The target is a PH domain-containing protein from Streptomyces.

Target sequence: MAVDRRNSVVVDINGVAFEDHGVSVDFSWEEIRSVHYKASGNGKALMVAVIHLDGGFFECAVEAKPRERLHQWFAHLAQVLGHYRPMG

Starting binder: SAAERFEELRRQGRLEQAKPAVEAFFGLRDAAPGLSYREVVRRLRRALPRLRRERRELGPNRAINFAIELAEDSLREYRRRLAEEEAAQ

Here is the predicted structure of the unmutated complex.
């Protein structure tokens, strides 16, 4: 799970949950087509995107403080997504 | 209330519909573990012009910008992996 002062991203057995400036949205694994993530352009934030089965695109960005936490979040996401979204 | 959450995200510009080139790129990302590094590089090189054309034709949005940035990062990473693989031969 990644969290900063205003935003959060949680990936677990239920799916993916975003909180973005007080707005919350939850996606169950059954309604998710795919999940992707990357660092922001300035390298300070984790960006996570959900592609919904209906084609909708949702993203949430979470700033990593300290910056070293970004690497921990990348490793954790790779592990968790590999568990819930096997590629084959 | 889920419908209200989706509409609020749409009004904030955080809900956007993925377009054909963006959907194709995300599909390539999902398929990549089963492909050789050379094949992934080849497909990424084809995907980027399509993504950039889509951005030019439909205007920038969060989905297309996310996809282009990720495609550029992925191409860089897979080219590195391919070079290491070829050097080990």
């Amino acid at each position: 799970m990644a969290v900063d002062r205003r935003n959060s991203v949680v990936v677990d057995i239920n799916g993916v949950a975003f909180e973005d400036h007080g707005v919350s949205v939850d996606f169950s694994w059954e309604e998710i087509r795919s999940v992707h993530y990357k660092a922001s352009g300035n390298g300070k934030a984790l960006m996570v995107a959900v592609i919904h089965l209906d084609g909708g695109f949702f993203e949430c960005a979470v700033e990593a403080k300290p910056r070293e936490r970004l690497h921990q979040w990348f490793a954790h996401l790779a592990q968790v997504l590999g568990h819930y979204r096997p590629m084959g | 209330s889920a419908a209200e959450r989706f509409e609020e995200l749409r009004r904030q510009g955080r809900l956007e519909q993925a377009k054909p080139a963006v959907e194709a790129f995300f599909g390539l990302r999902d398929a990549a573990p089963g492909l050789s590094y050379r094949e992934v590089v080849r497909r990424l090189r084809r995907a980027l012009p399509r993504l950039r054309r889509e951005r030019r034709e439909l205007g920038p949005n969060r989905a297309i910008n996310f996809a282009i940035e990720l495609a550029e990062d992925s191409l860089r990473e897979y080219r590195r992996r391919l070079a290491e693989e070829e050097a080990a031969q």

All structures and binding outcomes described here were computed, and none was measured.

## Variant 1: Asp30Ala

Asp30, in the binder's second helix, rested against target Met87. With alanine in its place, predicted binding stayed about the same, and the starting design remained the running best. Ala30 made no steady contact, suggesting that the touch on Met87 contributed little.

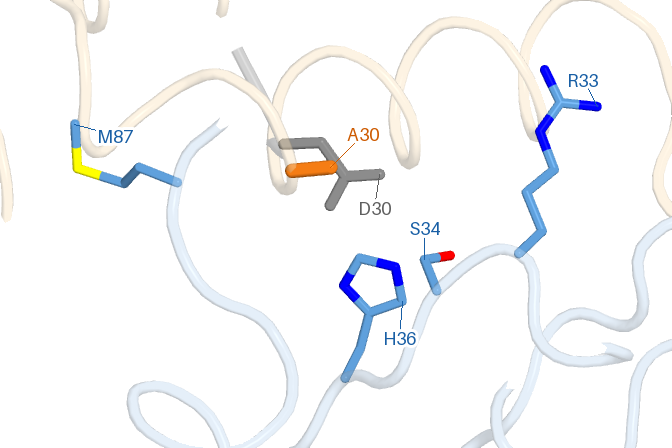
Asp30Ala, with the old side chain in gray, the new one in orange, and target Arg33, Ser34, His36 and Met87 in blue. Throughout, dashed lines are the polar contacts of just the one model drawn; some don't hold up in repeat predictions, and the text doesn't count them.

## Variant 2: Glu16Val

Glu16, in the loop after the binder's first helix, formed a backbone-to-backbone hydrogen bond with target Phe57. On its replacement by valine, predicted affinity rose sharply, and this variant became the running best. Val16 kept the bond, while binder Gln17 gained a hydrogen bond to the backbone of target Asp54 and contact with Gly55. Valine favors an extended backbone, so it may have helped the loop lie along the target's strand.

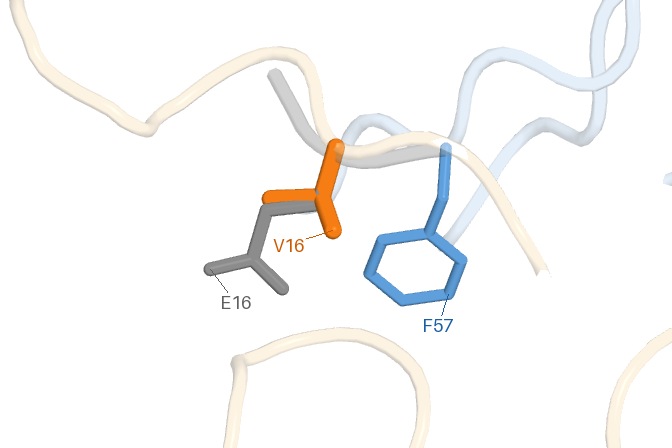
Glu16Val beside target Phe57.

## Variant 3: Gln17Ile

The next replacement put isoleucine at binder Gln17, the loop residue that now touched target Asp54 and Gly55. The binder was expected to bind far worse, so glutamine stayed. Ile17 only grazed target Gly55 and Gly56, and the hydrogen bond to Asp54 disappeared. This stretch of target backbone probably suits a polar partner better than a branched hydrocarbon.

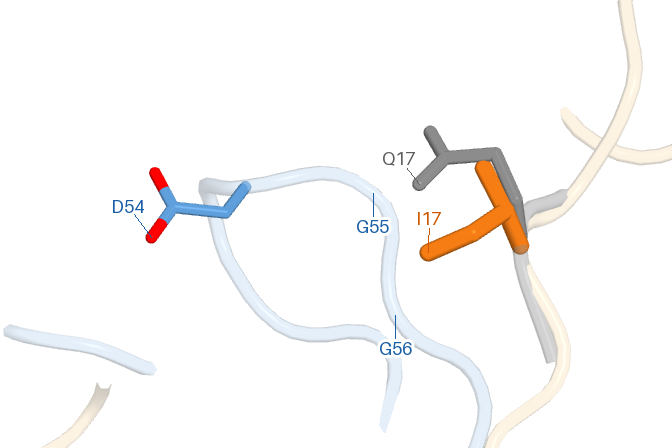
Gln17Ile with target Asp54, Gly55 and Gly56.

## Variant 4: Ala2Arg

Ala2, in the binder's first helix, had no steady contact with the target. The arginine variant was a stronger predicted binder and became the running best, with Val16 retained. Arg2 formed salt bridges with target Asp26 and Glu31 and a hydrogen bond to the Asp26 backbone. Its long, positive side chain apparently reached an acidic patch that alanine could not.

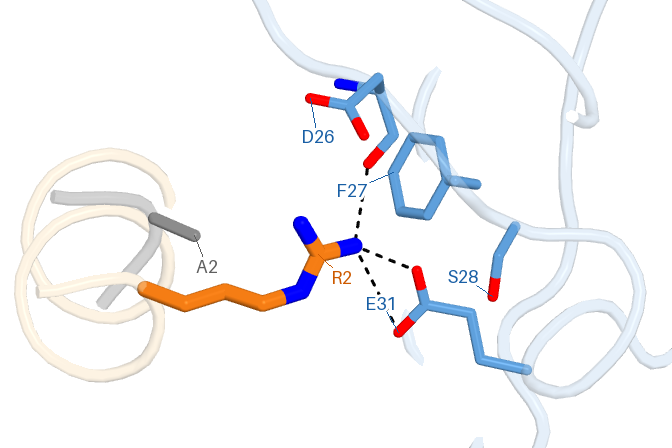
Ala2Arg with target Asp26, Phe27, Ser28 and Glu31.

## Variant 5: Arg14Glu

Arg14, in the binder's loop, formed a salt bridge with target Asp20, lay against Phe58 and hydrogen-bonded to the backbone of Glu59. Following its replacement by glutamate, modelled binding was weaker, and arginine was kept. Glu14 had no steady partner, and nearby contacts shifted. A negative charge was probably unwelcome near target Asp20.

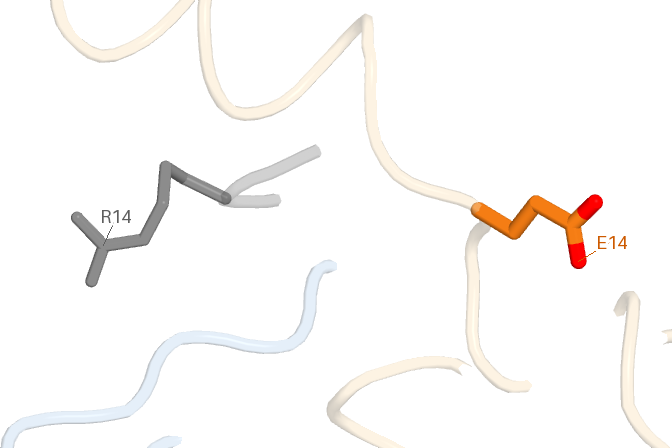
Arg14Glu, with the old binder laid onto the new pose and no target residue near enough to draw.

## Variant 6: Arg14Phe

Phenylalanine offered an uncharged ring where binder Arg14 met target Asp20, Phe58 and Glu59. This variant was dropped, as its predicted binding was far worse. Phe14 leaned on target Val23 instead, a nonpolar contact that apparently could not make up for arginine's polar ones.

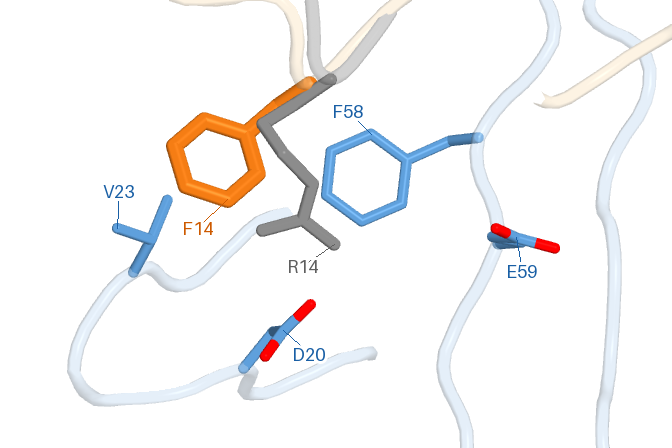
Arg14Phe with target Asp20, Val23, Phe58 and Glu59.

## Variant 7: Val16Pro

Proline replaced binder Val16, whose backbone paired with that of target Phe57. Predicted binding went steeply downward, and valine stayed. Pro16 touched Phe57 without the hydrogen bond, and binder Gln17 lost its bond to target Asp54. Unlike glutamate and valine, proline has no backbone amide hydrogen to donate, which likely broke the pairing.

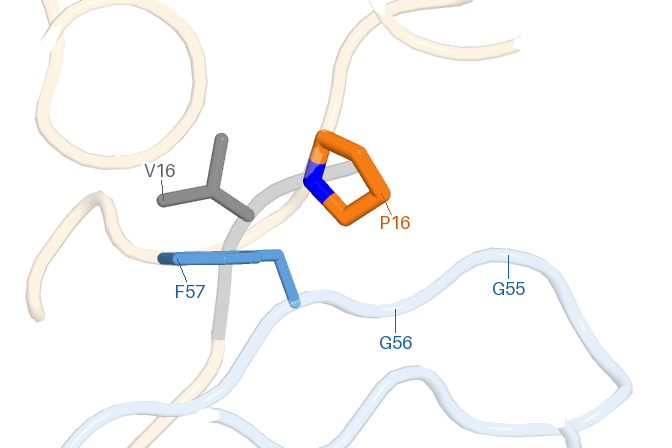
Val16Pro with target Gly55, Gly56 and Phe57.

## Variant 8: Leu9Phe

Leu9, in the binder's first helix, sat against target Val25 and Phe58. When it was enlarged to phenylalanine, computed affinity fell sharply, so leucine was retained. The ring touched target Phe18, Asp20, Val23 and Val25 but not Phe58, while binder Arg14 lost its hold on target Phe58 and Glu59. The extra bulk may have disturbed the surrounding fit despite reaching new partners.

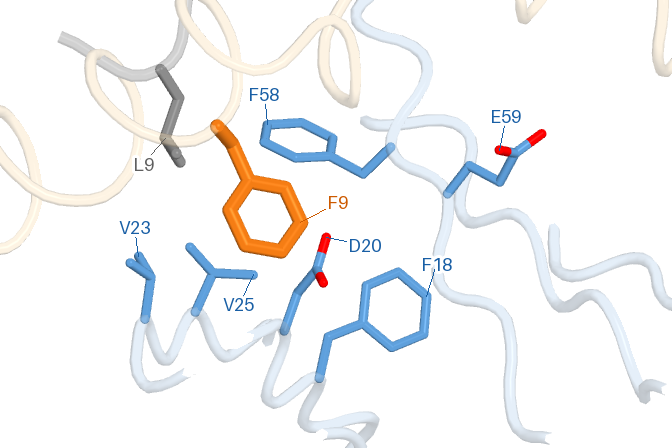
Leu9Phe with target Phe18, Asp20, Val23, Val25, Phe58 and Glu59.

## Variant 9: Arg14Val

Binder Arg14, the salt-bridge partner of target Asp20, was shortened to valine. With this replacement the binder was expected to bind far worse, and it was set aside. Val14 touched only target Phe58. Glutamate, phenylalanine and valine all gave up the bridge, which points to a need for a long, positive side chain here.

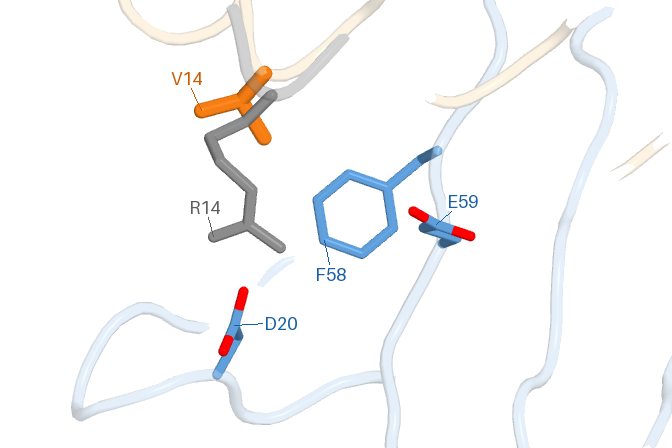
Arg14Val with target Asp20, Phe58 and Glu59.

## Variant 10: Phe26Asn

Phe26, in the binder's second helix, nestled against target His36, Ile51 and Phe57. The asparagine variant was a far weaker predicted binder than the running best and was not kept. Asn26 touched and hydrogen-bonded to His36 but left Ile51 and Phe57. The new bond was probably poor compensation for the lost hydrophobic packing.

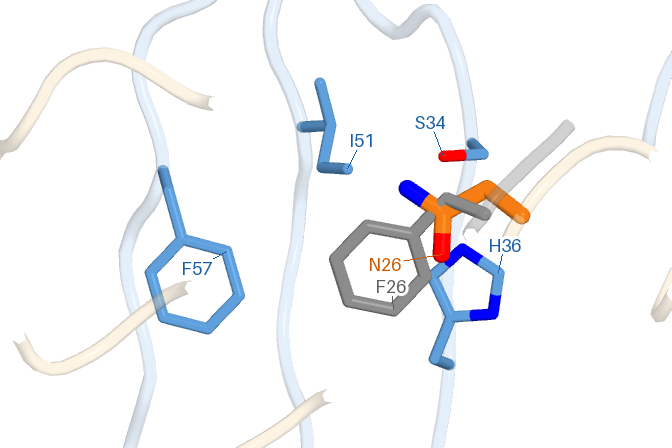
Phe26Asn with target Ser34, His36, Ile51 and Phe57.

## Variant 11: Arg2Asn

Binder Arg2 paired with the charges of target Asp26 and Glu31. After its replacement by asparagine, the binder was predicted to bind more weakly, so arginine stayed. Asn2 merely brushed those residues, suggesting that polarity without length or charge was not enough.

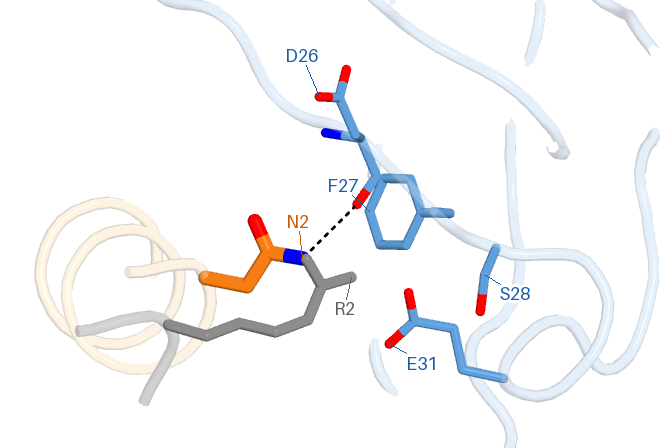
Arg2Asn with target Asp26, Phe27, Ser28 and Glu31.

## Variant 12: Phe66Met

Phe66, in the binder's fourth helix, covered target His36, Lys38, Met47, Ala49 and Phe57. The methionine variant was discarded, with far worse computed binding. Met66 kept target Met47, Ala49 and Phe57 and added Val48 and Glu59, but lost His36 and Lys38. A flexible chain, though hydrophobic, seemed unable to stand in for a flat ring across these strands.

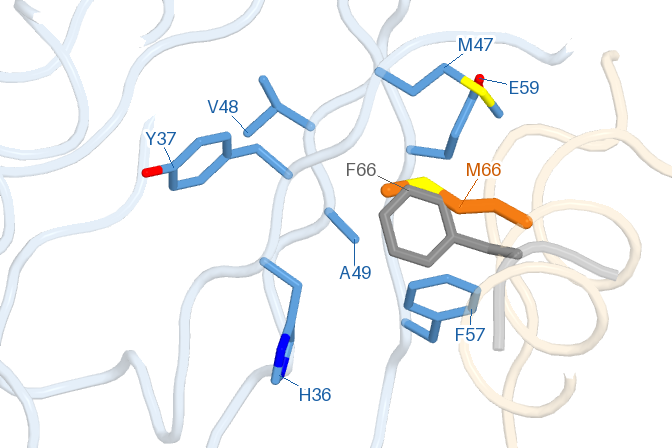
Phe66Met with target His36, Tyr37, Met47, Val48, Ala49, Phe57 and Glu59.

## Variant 13: Arg2Pro

Proline took the place of binder Arg2 opposite target Asp26 and Glu31. Predicted binding dropped steeply, and the running best was unchanged. Pro2 made no steady contact. The lost salt bridges probably mattered, although the contacts do not fully explain why proline cost more than asparagine.

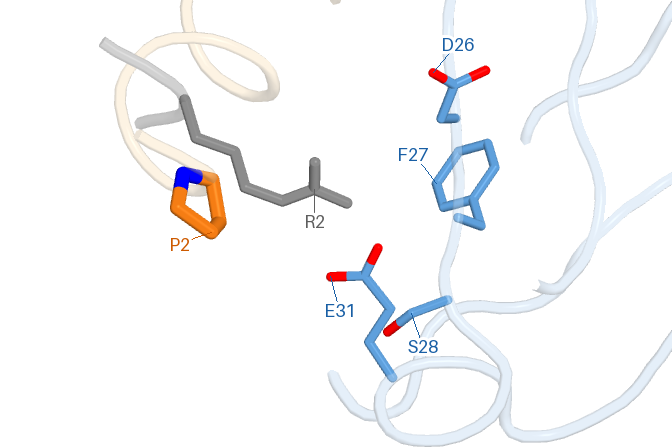
Arg2Pro with target Asp26, Phe27, Ser28 and Glu31.

## Variant 14: Phe66Asn

Binder Phe66, whose partners included target Met47, Ala49 and Phe57, was changed to the small, polar asparagine. Modelled affinity fell sharply, and phenylalanine stayed. The binder could not be placed reliably on the target, so no new contacts could be read. An amide was presumably a poor match for this largely nonpolar patch.

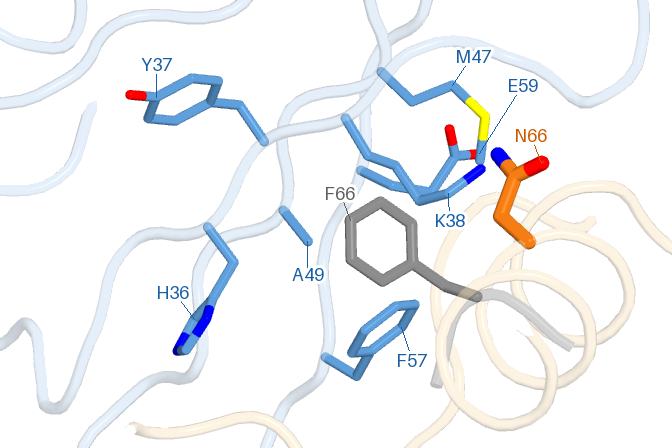
Phe66Asn with target residues including His36, Lys38, Met47, Ala49 and Phe57.

## Variant 15: Phe66Gln

Glutamine brought a longer amide to the same target patch under binder Phe66. This variant was expected to bind far worse and was not carried forward. Its position on the target was also uncertain. Together, the replacements at this site suggest that both the ring's shape and its hydrophobicity mattered.

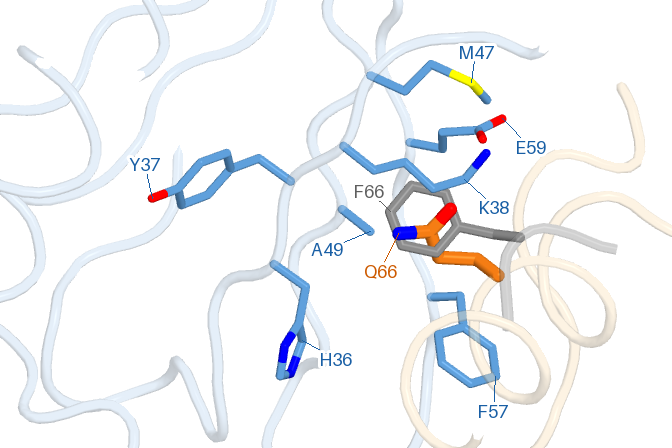
Phe66Gln with target residues including His36, Lys38, Met47, Ala49 and Phe57.

## Variant 16: Asp73Leu

Asp73, in the binder's fourth helix, only skimmed target Lys38 and Ala39. The leucine variant was predicted to be about as effective as the running best and was not adopted. Leu73 rested on Lys38, while binder Arg2 lost its salt bridge to target Asp26. These changes may have been minor or may have cancelled out.

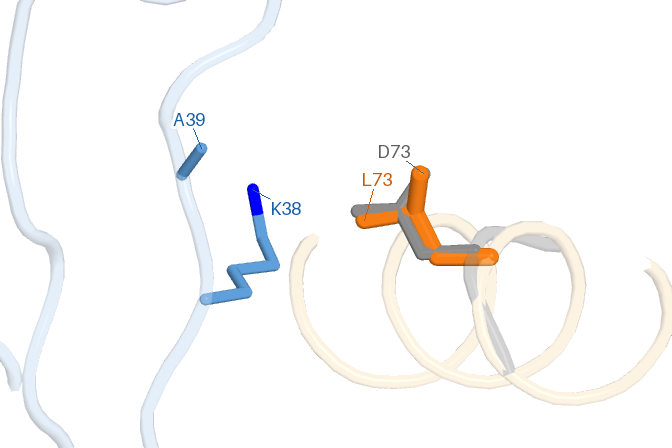
Asp73Leu with target Lys38 and Ala39.

## Variant 17: Arg5Leu

Arg5, in the binder's first helix, hydrogen-bonded to the backbone of target Ser24. Following its replacement by leucine, the binder was predicted to bind more strongly and became the running best. Leu5 lightly touched target Val23, Ser24 and Val25. Binder Arg14 gained a hydrogen bond to the backbone of target Asp20 but left Phe58 and Glu59, and binder Arg2 lost its salt bridge to target Asp26. Leucine may suit the nearby valines, but these contacts do not clearly explain the gain.

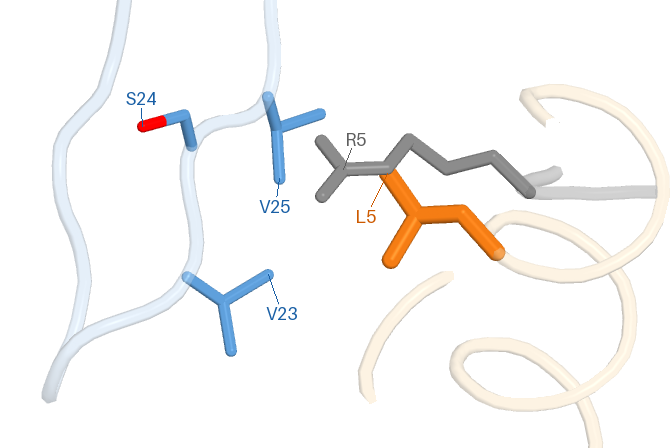
Arg5Leu with target Val23, Ser24 and Val25.

## Variant 18: Phe26Tyr

Tyrosine added a hydroxyl to binder Phe26, which lay against target His36, Ile51 and Phe57. The variant was dropped because its predicted binding was worse. Tyr26 kept His36 and Ile51 but lost Phe57, perhaps because the ring shifted to accommodate the hydroxyl. Keeping part of the packing would explain why it cost less than asparagine.

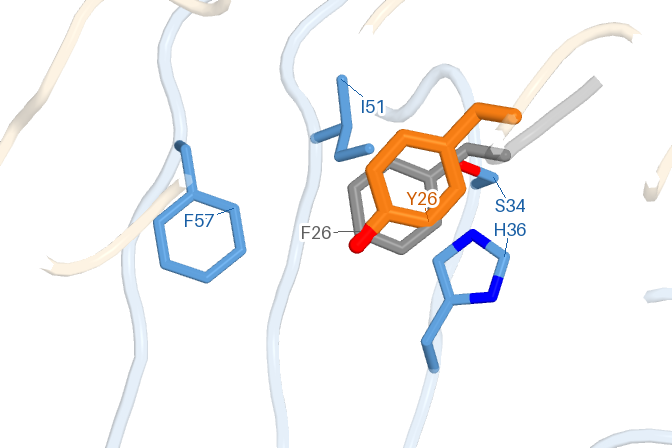
Phe26Tyr with target Ser34, His36, Ile51 and Phe57.

## What the predictions favor

The best design overall carried Ala2Arg/Arg5Leu/Glu16Val. It was predicted to bind far better than the start, with a confidently modelled interface.

Final binder: SRAELFEELRRQGRLVQAKPAVEAFFGLRDAAPGLSYREVVRRLRRALPRLRRERRELGPNRAINFAIELAEDSLREYRRRLAEEEAAQ

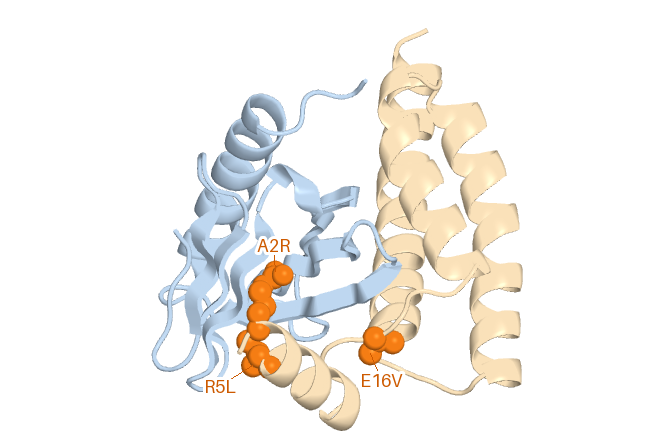
The final complex, with the target in pale blue, the binder in pale orange and the side chains of Ala2Arg/Arg5Leu/Glu16Val as orange spheres.

The predictions favor phenylalanine at binder positions 26 and 66, covering the target's strands around His36 and Phe57, and leucine at position 9 against target Val25 and Phe58. In the binder's loop they favor Val16, paired by its backbone with target Phe57, and Gln17, hydrogen-bonded to target Asp54. Arginine is preferred at binder positions 2 and 14, facing target Glu31 and Asp20 respectively, and leucine at position 5, for less certain reasons.

Binder positions 30 and 73 tolerated the replacements tried. The predictions argue against proline at 2 or 16, loss of the positive charge at 2 or 14, a bulky ring at 9, isoleucine at 17, and polar or flexible substitutes for the phenylalanines at 26 and 66.